# Substitutions in a nanobody against a Caldilinea VapC toxin

A binding site that mixes oily and charged groups poses a chemical problem: burying nonpolar surface is favorable, but polar groups stripped of water need new partners. The site considered here, on a type II toxin-antitoxin system VapC family toxin from Caldilinea sp., was such a surface. It was largely helical, with tyrosines and leucines lying among aspartates, glutamines and an arginine. Nothing was measured in the laboratory; all structures and binding effects were computational predictions.

Target sequence: MIYLDTSALVAYYVPEPLSDIAQERLLAASAVMVSELAQIEFFSALALRQRLGHLSLSDAQRVATLFASHLAQGLYISLHLSSAVYQQAQMYIRRFDLAVKAPDALHLATAAFAQAPLVTADRQLARNAELLDIPCELLSP

Starting nanobody (VHH): EVQLVESGGGVVQPGGSLRLSCVASRISDNLGNVAWYRQTPGNQRDWLATISILDDTKYADSVKGRFTVSRDNAKNTVYLQMNSLRPEDTALYYCRDDFLGYWGQGTLVTVSS

In silico complex, binder last:
């Protein structure tokens, strides 16, 4: 079982160099978890790509509809962010020795509480997971 | 678990053409990444072609230039257009979506003179 951050979701649904690797990893997992944070960040990432002209409106809508249908069909385990997750994310940041932004700290804490390795395409997040002894897999060529 | 349904197989002479179709068994299920495979008796399924969520395509060397995968979003259908068919293309053909199901029964293509 694995926990995906938003960068891993984008790699799977939006064609890019990491898409094949993301596909292989998702298909190999017994269960795939996405937090409510990763879900809204994913739709925000589609909106940004559309505003920048990197996706057409129709393509952004197709991808959004597909992801929403996968959520509705129960193909992902959707995770709620508890107060304990927010507190743990705060503790990661309050070390003041990691380059960790608030969304990143929430992803790290969520993966840790879910007891699932974090799968990400973000190198800095993967490095922070390593420094925090949180199991992590970096999607890379 | 949702199955994909293949159709369009049949008997055709060498050099002929067929178009296979792939739909989800439930109308509400949207096709994402879809791949086509074929299987001959006693062998494992061979990958032939993939169409991604946003219509990028890839092909196995054995079919490149002869087979074309495509999608019709309005019909929620994926097609495999097979041209210049050869006796070696005789097989049971399957489609598969990343999330939407088991292997179905497939559709039989027979290429014979």

Residues were numbered sequentially along each chain, without an antibody numbering scheme. Each trial was made from, and compared with, the best design up to that point, called the parent.

## Trial 1: L54Y

The binder's Leu54, in CDR2, rested against target Pro15, Asp59 and Val63. After L54Y, the binder was predicted to hold the target far more loosely than the parent did. No reliable pose emerged, perhaps because the long, rigid ring did not fit a space suited to a compact side chain.

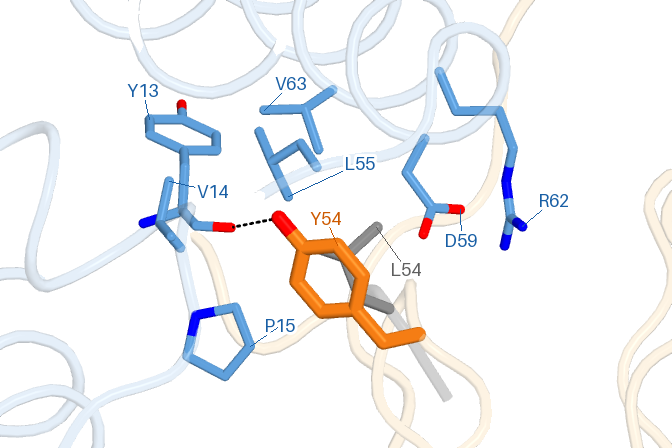
L54Y near target Pro15, Asp59 and Val63, with the old side chain gray, the new one orange and target residues blue. In every panel, a dashed line is a polar contact in that particular model; the description keeps to bonds found in a majority of the models.

## Trial 2: N33S and L54N

Binder Asn33, in CDR1, grazed target Tyr12 and Gln23, while Leu54 sat against target Pro15, Asp59 and Val63. With N33S and L54N, the predicted outlook for binding was strongly negative. The complex could not be modelled with confidence. A polar amide may have been a poor replacement for leucine's nonpolar surface, although the two substitutions were not separated.

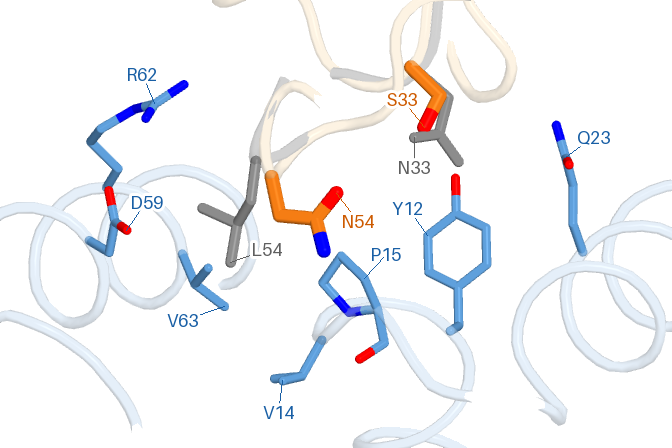
L54N and N33S laid onto the parent's pose, near target Tyr12, Pro15, Gln23 and Val63.

## Trial 3: D55Q

Asp55 in the binder's CDR2 formed a salt bridge with target Arg62. When D55Q was introduced, computed affinity fell sharply, leaving no dependable pose. Glutamine can form hydrogen bonds but lacks a charge, so the ion pair was probably important.

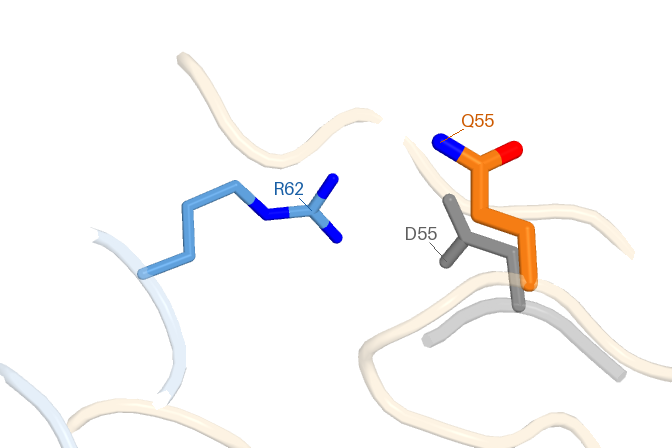
D55Q beside target Arg62.

## Trial 4: D29K

Asp29 in the binder's CDR1 was hydrogen-bonded to target Gln73. After D29K, the binder showed a large predicted loss in affinity. Its placement on the target became uncertain. The longer, oppositely charged lysine cannot accept a hydrogen bond as aspartate does, which may have contributed.

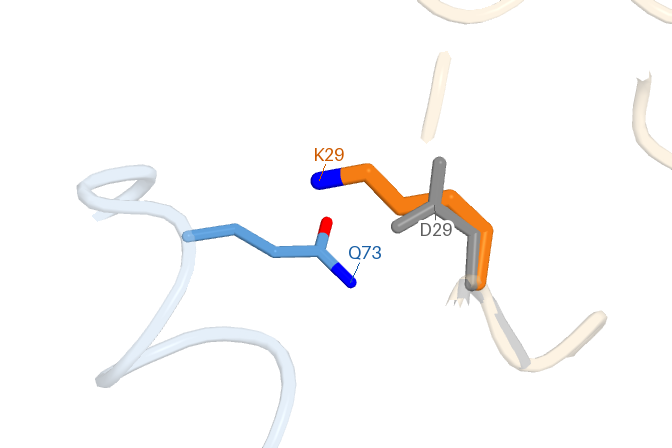
D29K beside target Gln73.

## Trial 5: D98L

Asp98 in the binder's CDR3 hydrogen-bonded to target Tyr12 and Gln23 and lay against Gln23 and Leu27. With D98L, the modelled result was an improvement in binding, and this design became the parent.

Leu98 retained only the packing on target Gln23. Its neighbor Phe99 gained a backbone hydrogen bond to target Tyr12 and contacts with Tyr13 and Leu66, while leaving Leu75; binder Ile53 lost contact with target Tyr13. Removing a partly buried charge and resettling the loop may have been worth more than the aspartate's hydrogen bonds.

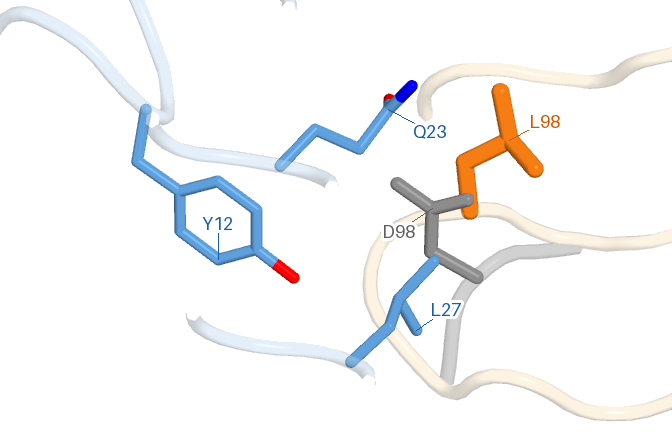
D98L among target Tyr12, Gln23 and Leu27.

## Trial 6: N33R and F99W

Binder Asn33 only brushed target Tyr12 and Gln23, whereas Phe99 nestled among target Tyr12, Tyr13, Leu66 and His70. After N33R and F99W, the binder was expected to grip more loosely than the parent.

Arg33 formed a salt bridge with target Asp20 and a hydrogen bond with Gln23. Trp99 reached target Leu26, Val32, Leu75 and Tyr76, but gave up Tyr13, Leu66 and the backbone bond to Tyr12. The new contacts apparently did not repay the cost of the pair.

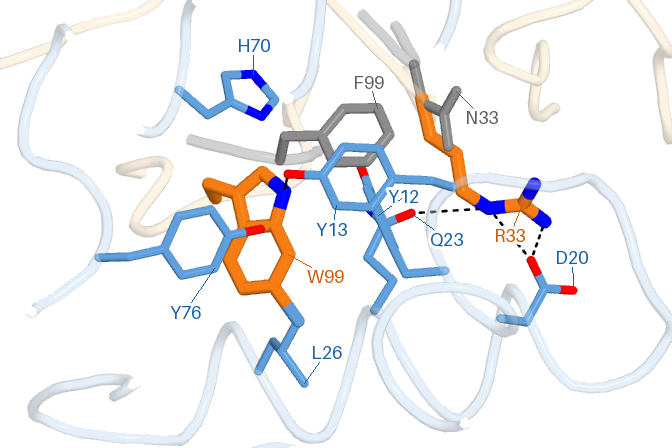
F99W and N33R near target Tyr12, Asp20, Gln23, His70 and Tyr76.

## Trial 7: Y102I

Tyr102 in the binder's CDR3 had only marginal contact with target Leu75. The computed outlook for Y102I was about neutral, and the parent was kept. Ile102 made no persistent contact, suggesting that this position was peripheral.

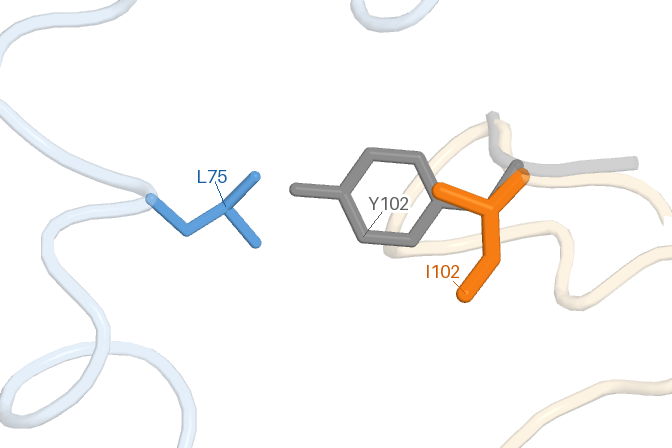
Y102I near target Leu75.

## Trial 8: N33G and I53D

Binder Asn33 skimmed target Tyr12 and Gln23. Ile53, in CDR2, leaned on target Leu66 and bonded through its backbone to Arg62. When N33G and I53D went in, predicted affinity dropped steeply, and no trustworthy pose remained. A carboxylate beside leucine could have been costly, and glycine could have loosened CDR1.

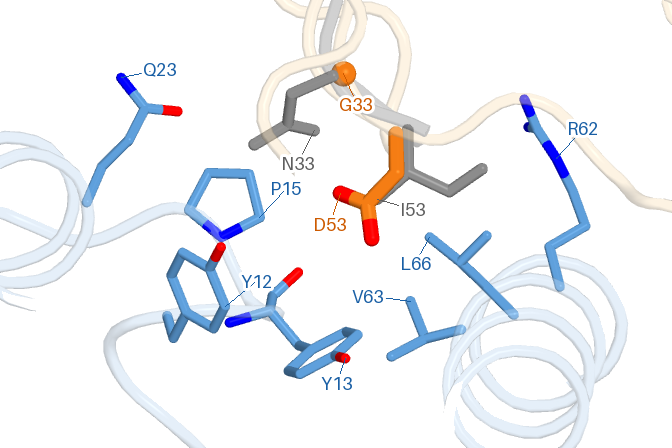
I53D and N33G laid onto the parent's pose, near target Tyr12, Gln23, Arg62 and Leu66.

## Trial 9: L54I and L100Y

Binder Leu54 touched target Pro15, Asp59 and Val63, and Leu100, in CDR3, touched target Leu75. After L54I and L100Y, the binder showed a predicted gain in affinity, and both substitutions were carried forward.

Ile54 exchanged target Val63 for Leu55. Tyr100 kept target Leu75, added His70 and hydrogen-bonded to Gln73. Elsewhere, binder Ile53 packed on target Arg62, binder Asp56 met target Pro15, and the Leu98 backbone bonded to target Gln23. Keeping position 54 compact and nonpolar while broadening position 100 plausibly helped, but neither could be credited alone.

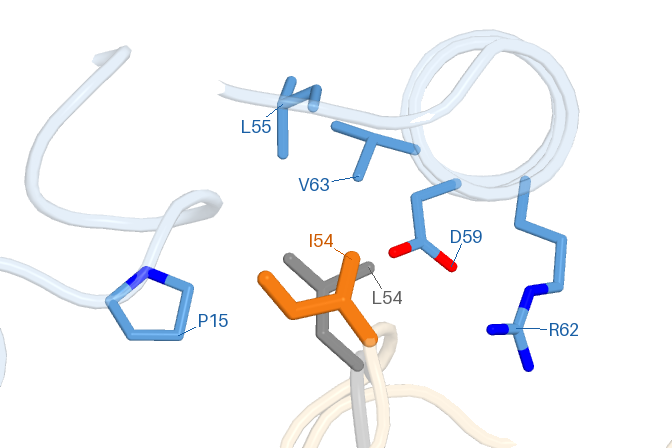
L54I among target Pro15, Leu55, Asp59 and Val63.

## Trial 10: L31F

Leu31 in the binder's CDR1 scarcely reached target Leu66. L31F produced essentially no change in modelled binding and was not retained. The ring found no stable partner, so its bulk seemed to add little. Hydrogen bonds from binder Asn73 to target Arg62 and from binder Leu98 to target Gln23 disappeared without evident cost.

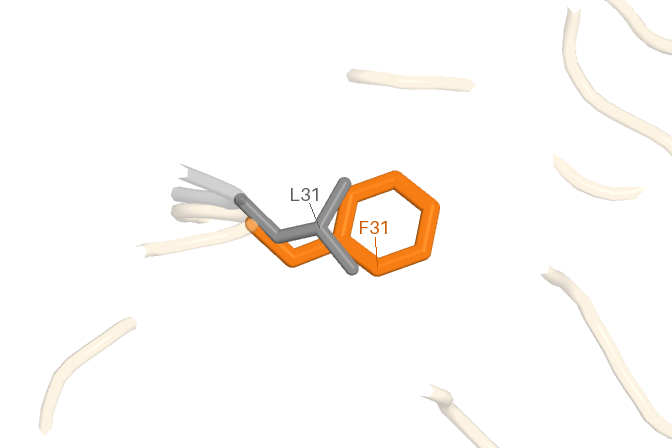
L31F, with no target residue close enough to be drawn.

## Trial 11: N33S and Y100F

Binder Asn33 lightly touched target Tyr12, Tyr13 and Gln23; Tyr100 lay on target His70 and Leu75 and bonded to Gln73. After N33S and Y100F, the binder was predicted to hold about as tightly as the parent, which stayed in place.

Ser33 grazed target Gln23, and Phe100 packed against target His70, Gln73 and Leu75. The ring therefore seemed to matter more than its hydroxyl. Tolerance of N33S here also pointed toward L54N as the likelier problem in trial 2.

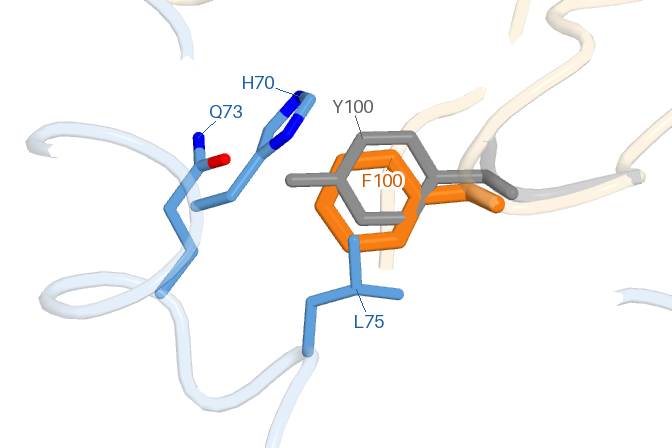
Y100F beside target His70, Gln73 and Leu75.

## Trial 12: G32W

Gly32 in the binder's CDR1 made slight contact with target Leu66. For G32W, the predicted outlook was strongly negative, with no credible pose. The position may have lacked room for a side chain or needed glycine's backbone freedom.

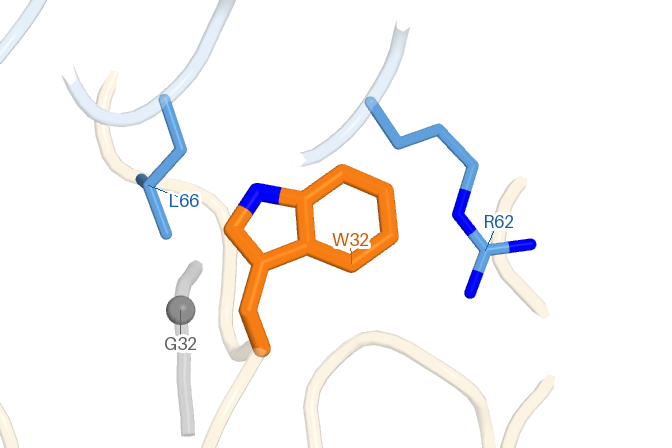
G32W near target Arg62 and Leu66.

## Trial 13: N30I

Asn30 in the binder's CDR1 brushed target Thr65, Leu66 and Ser69. When N30I was introduced, computed affinity rose, making this design the parent.

Ile30 packed against target Leu66, probably replacing a loose polar encounter with a useful hydrophobic one. The gain came despite lost hydrogen bonds from binder Leu98 to target Gln23 and from binder Tyr100 to target Gln73.

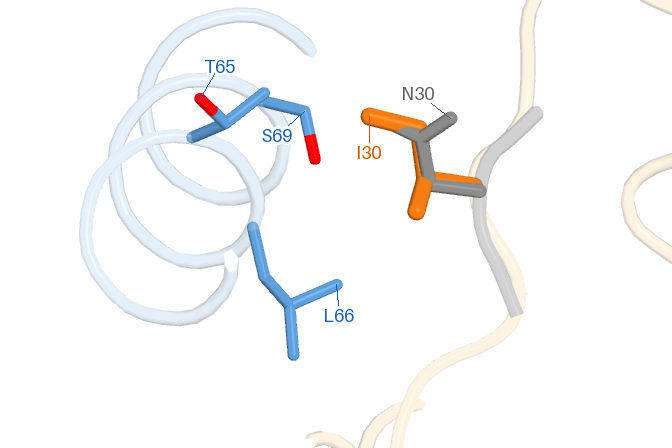
N30I beside target Thr65, Leu66 and Ser69.

## Trial 14: F99W

Binder Phe99 contacted target Tyr12, Tyr13, Leu66 and His70, with a backbone hydrogen bond to Tyr12. After F99W alone, the binder showed a large predicted loss relative to the parent.

Trp99 again reached target Leu26, Leu75 and Tyr76, and it bonded to His70. However, it left target Tyr13 and Leu66, and both it and binder Leu98 lost their backbone bonds to target Tyr12. The larger ring apparently displaced the loop from a better fit.

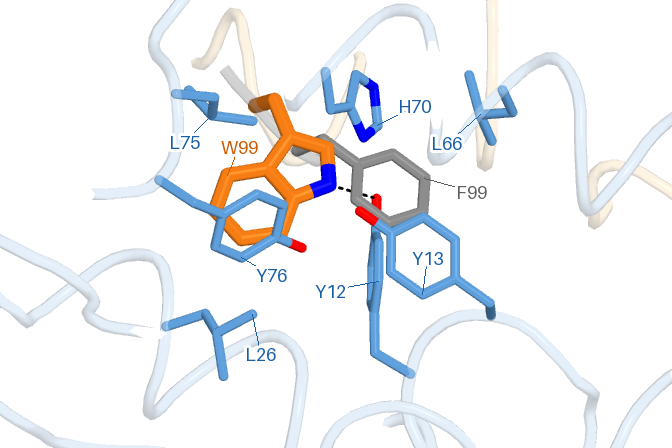
F99W among target Tyr12, Tyr13, Leu26, Leu66, His70 and Tyr76.

## Trial 15: I53V and L98I

Binder Ile53 lay against target Arg62 and Leu66, its backbone bonded to Arg62. Binder Leu98 lay against target Gln23, its backbone bonded to Tyr12. With I53V and L98I, the modelled result was a severe loss of binding.

Val53 preserved its predecessor's contacts, while Ile98 kept target Gln23 but lost the bond to Tyr12. Branching close to the backbone may have disturbed CDR3, although these modest contact changes did not explain so large a loss.

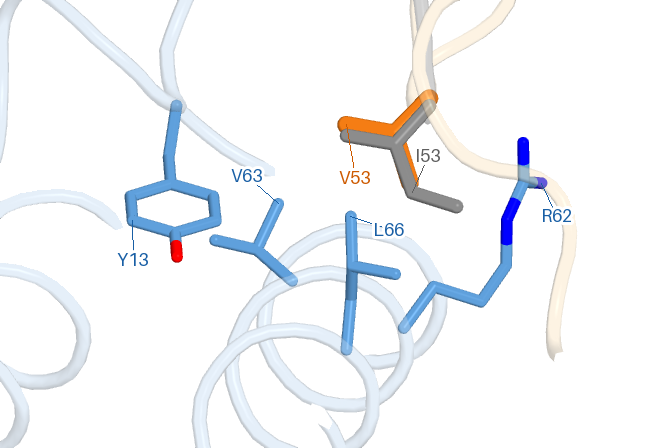
I53V near target Tyr13, Arg62, Val63 and Leu66.

## Trial 16: G32S and S52T

Binder Gly32 grazed target Leu66, and Ser52, in CDR2, grazed target Pro15. After G32S and S52T, the binder was expected to hold far more loosely than the parent.

Both new side chains packed against those same partners, and several neighboring contacts appeared. Yet binder Asp56 lost target Pro15, Phe99 lost target Tyr13, and Leu98 lost its backbone bond to target Tyr12. Even small additions may have crowded the loops out of position.

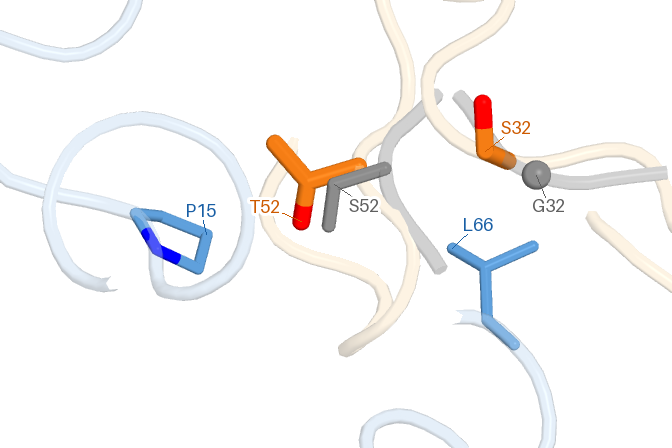
G32S and S52T near target Leu66 and Pro15.

## Trial 17: R96F and F99Q

Arg96 in the binder's CDR3 scarcely touched target Leu27, while Phe99 sat among target Tyr12, Tyr13, Leu66 and His70. With R96F and F99Q, the computed outlook was strongly negative, and no convincing pose was found. Glutamine probably could not replace the aromatic packing, though R96F may also have contributed.

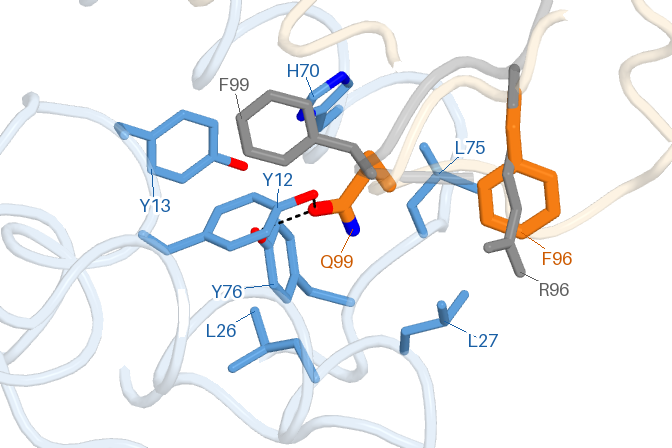
F99Q and R96F near target Tyr12, Tyr13, Leu27 and His70.

## Trial 18: N33D and Y100T

Binder Asn33 brushed target Tyr12 and Gln23, and Tyr100 covered target His70 and Leu75. When N33D and Y100T went in, predicted affinity fell.

Asp33 hydrogen-bonded to target Gln23, but Thr100 only skimmed target Leu27, Gln73 and Leu75. Binder Asp56 also lost target Pro15, and Leu98 lost its bond to target Tyr12. Removing the ring was a plausible cause, as was adding a charge at position 33.

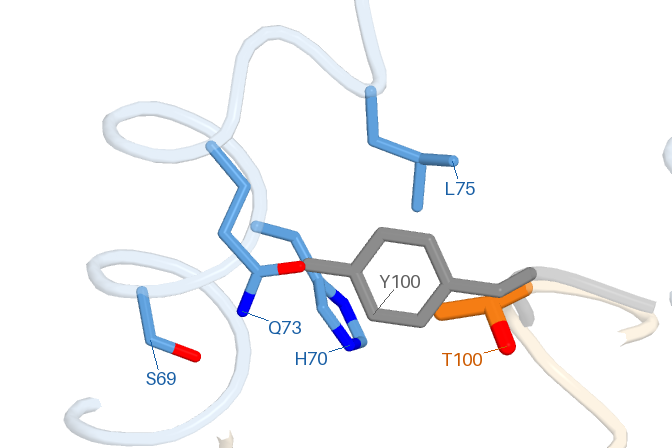
Y100T near target Ser69, His70, Gln73 and Leu75.

## The resulting design

The best design came from trial 13 and carried N30I, L54I, D98L and L100Y. It was predicted to bind far better than the starting nanobody, through a confidently modelled interface.

Final sequence: EVQLVESGGGVVQPGGSLRLSCVASRISDILGNVAWYRQTPGNQRDWLATISIIDDTKYADSVKGRFTVSRDNAKNTVYLQMNSLRPEDTALYYCRDLFYGYWGQGTLVTVSS

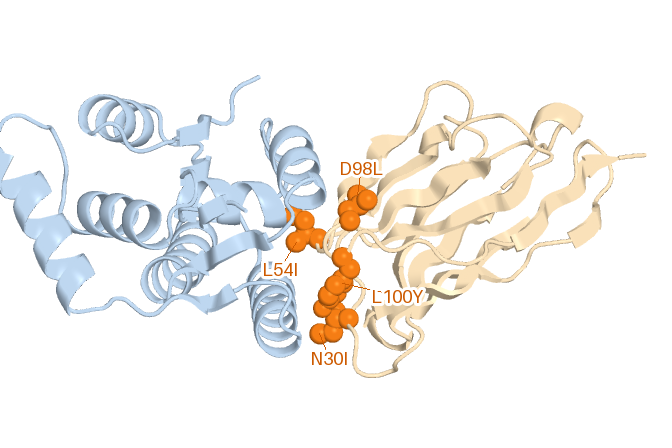
The final complex, with the target pale blue, the binder pale orange and side chains that differ from the start shown as orange spheres.

## What this target asked of a binder

In CDR3, the predictions favored phenylalanine at binder position 99, against target Tyr12, Tyr13, Leu66 and His70. They favored leucine at 98, with the backbones of both residues bonded to target Tyr12, and a tyrosine or phenylalanine ring at 100, over target His70 and Leu75.

Elsewhere, they favored compact hydrophobic side chains: binder Ile30 and Ile53 on target Leu66, and binder Ile54 on target Pro15. Binder Asp55 appeared essential as the partner of target Arg62. The salt bridge from binder Lys58 to target Asp20 persisted but was never tested.

The predictions disfavored tryptophan at binder position 99, tyrosine at 54, lysine at 29 and neutralizing Asp55. Designs that enlarged Gly32 or put polar side chains at 53, 54 or 99 also fared poorly, though mostly in paired substitutions. Extra contacts generally did not compensate when the loops lost their fit around target Tyr12 and Leu66.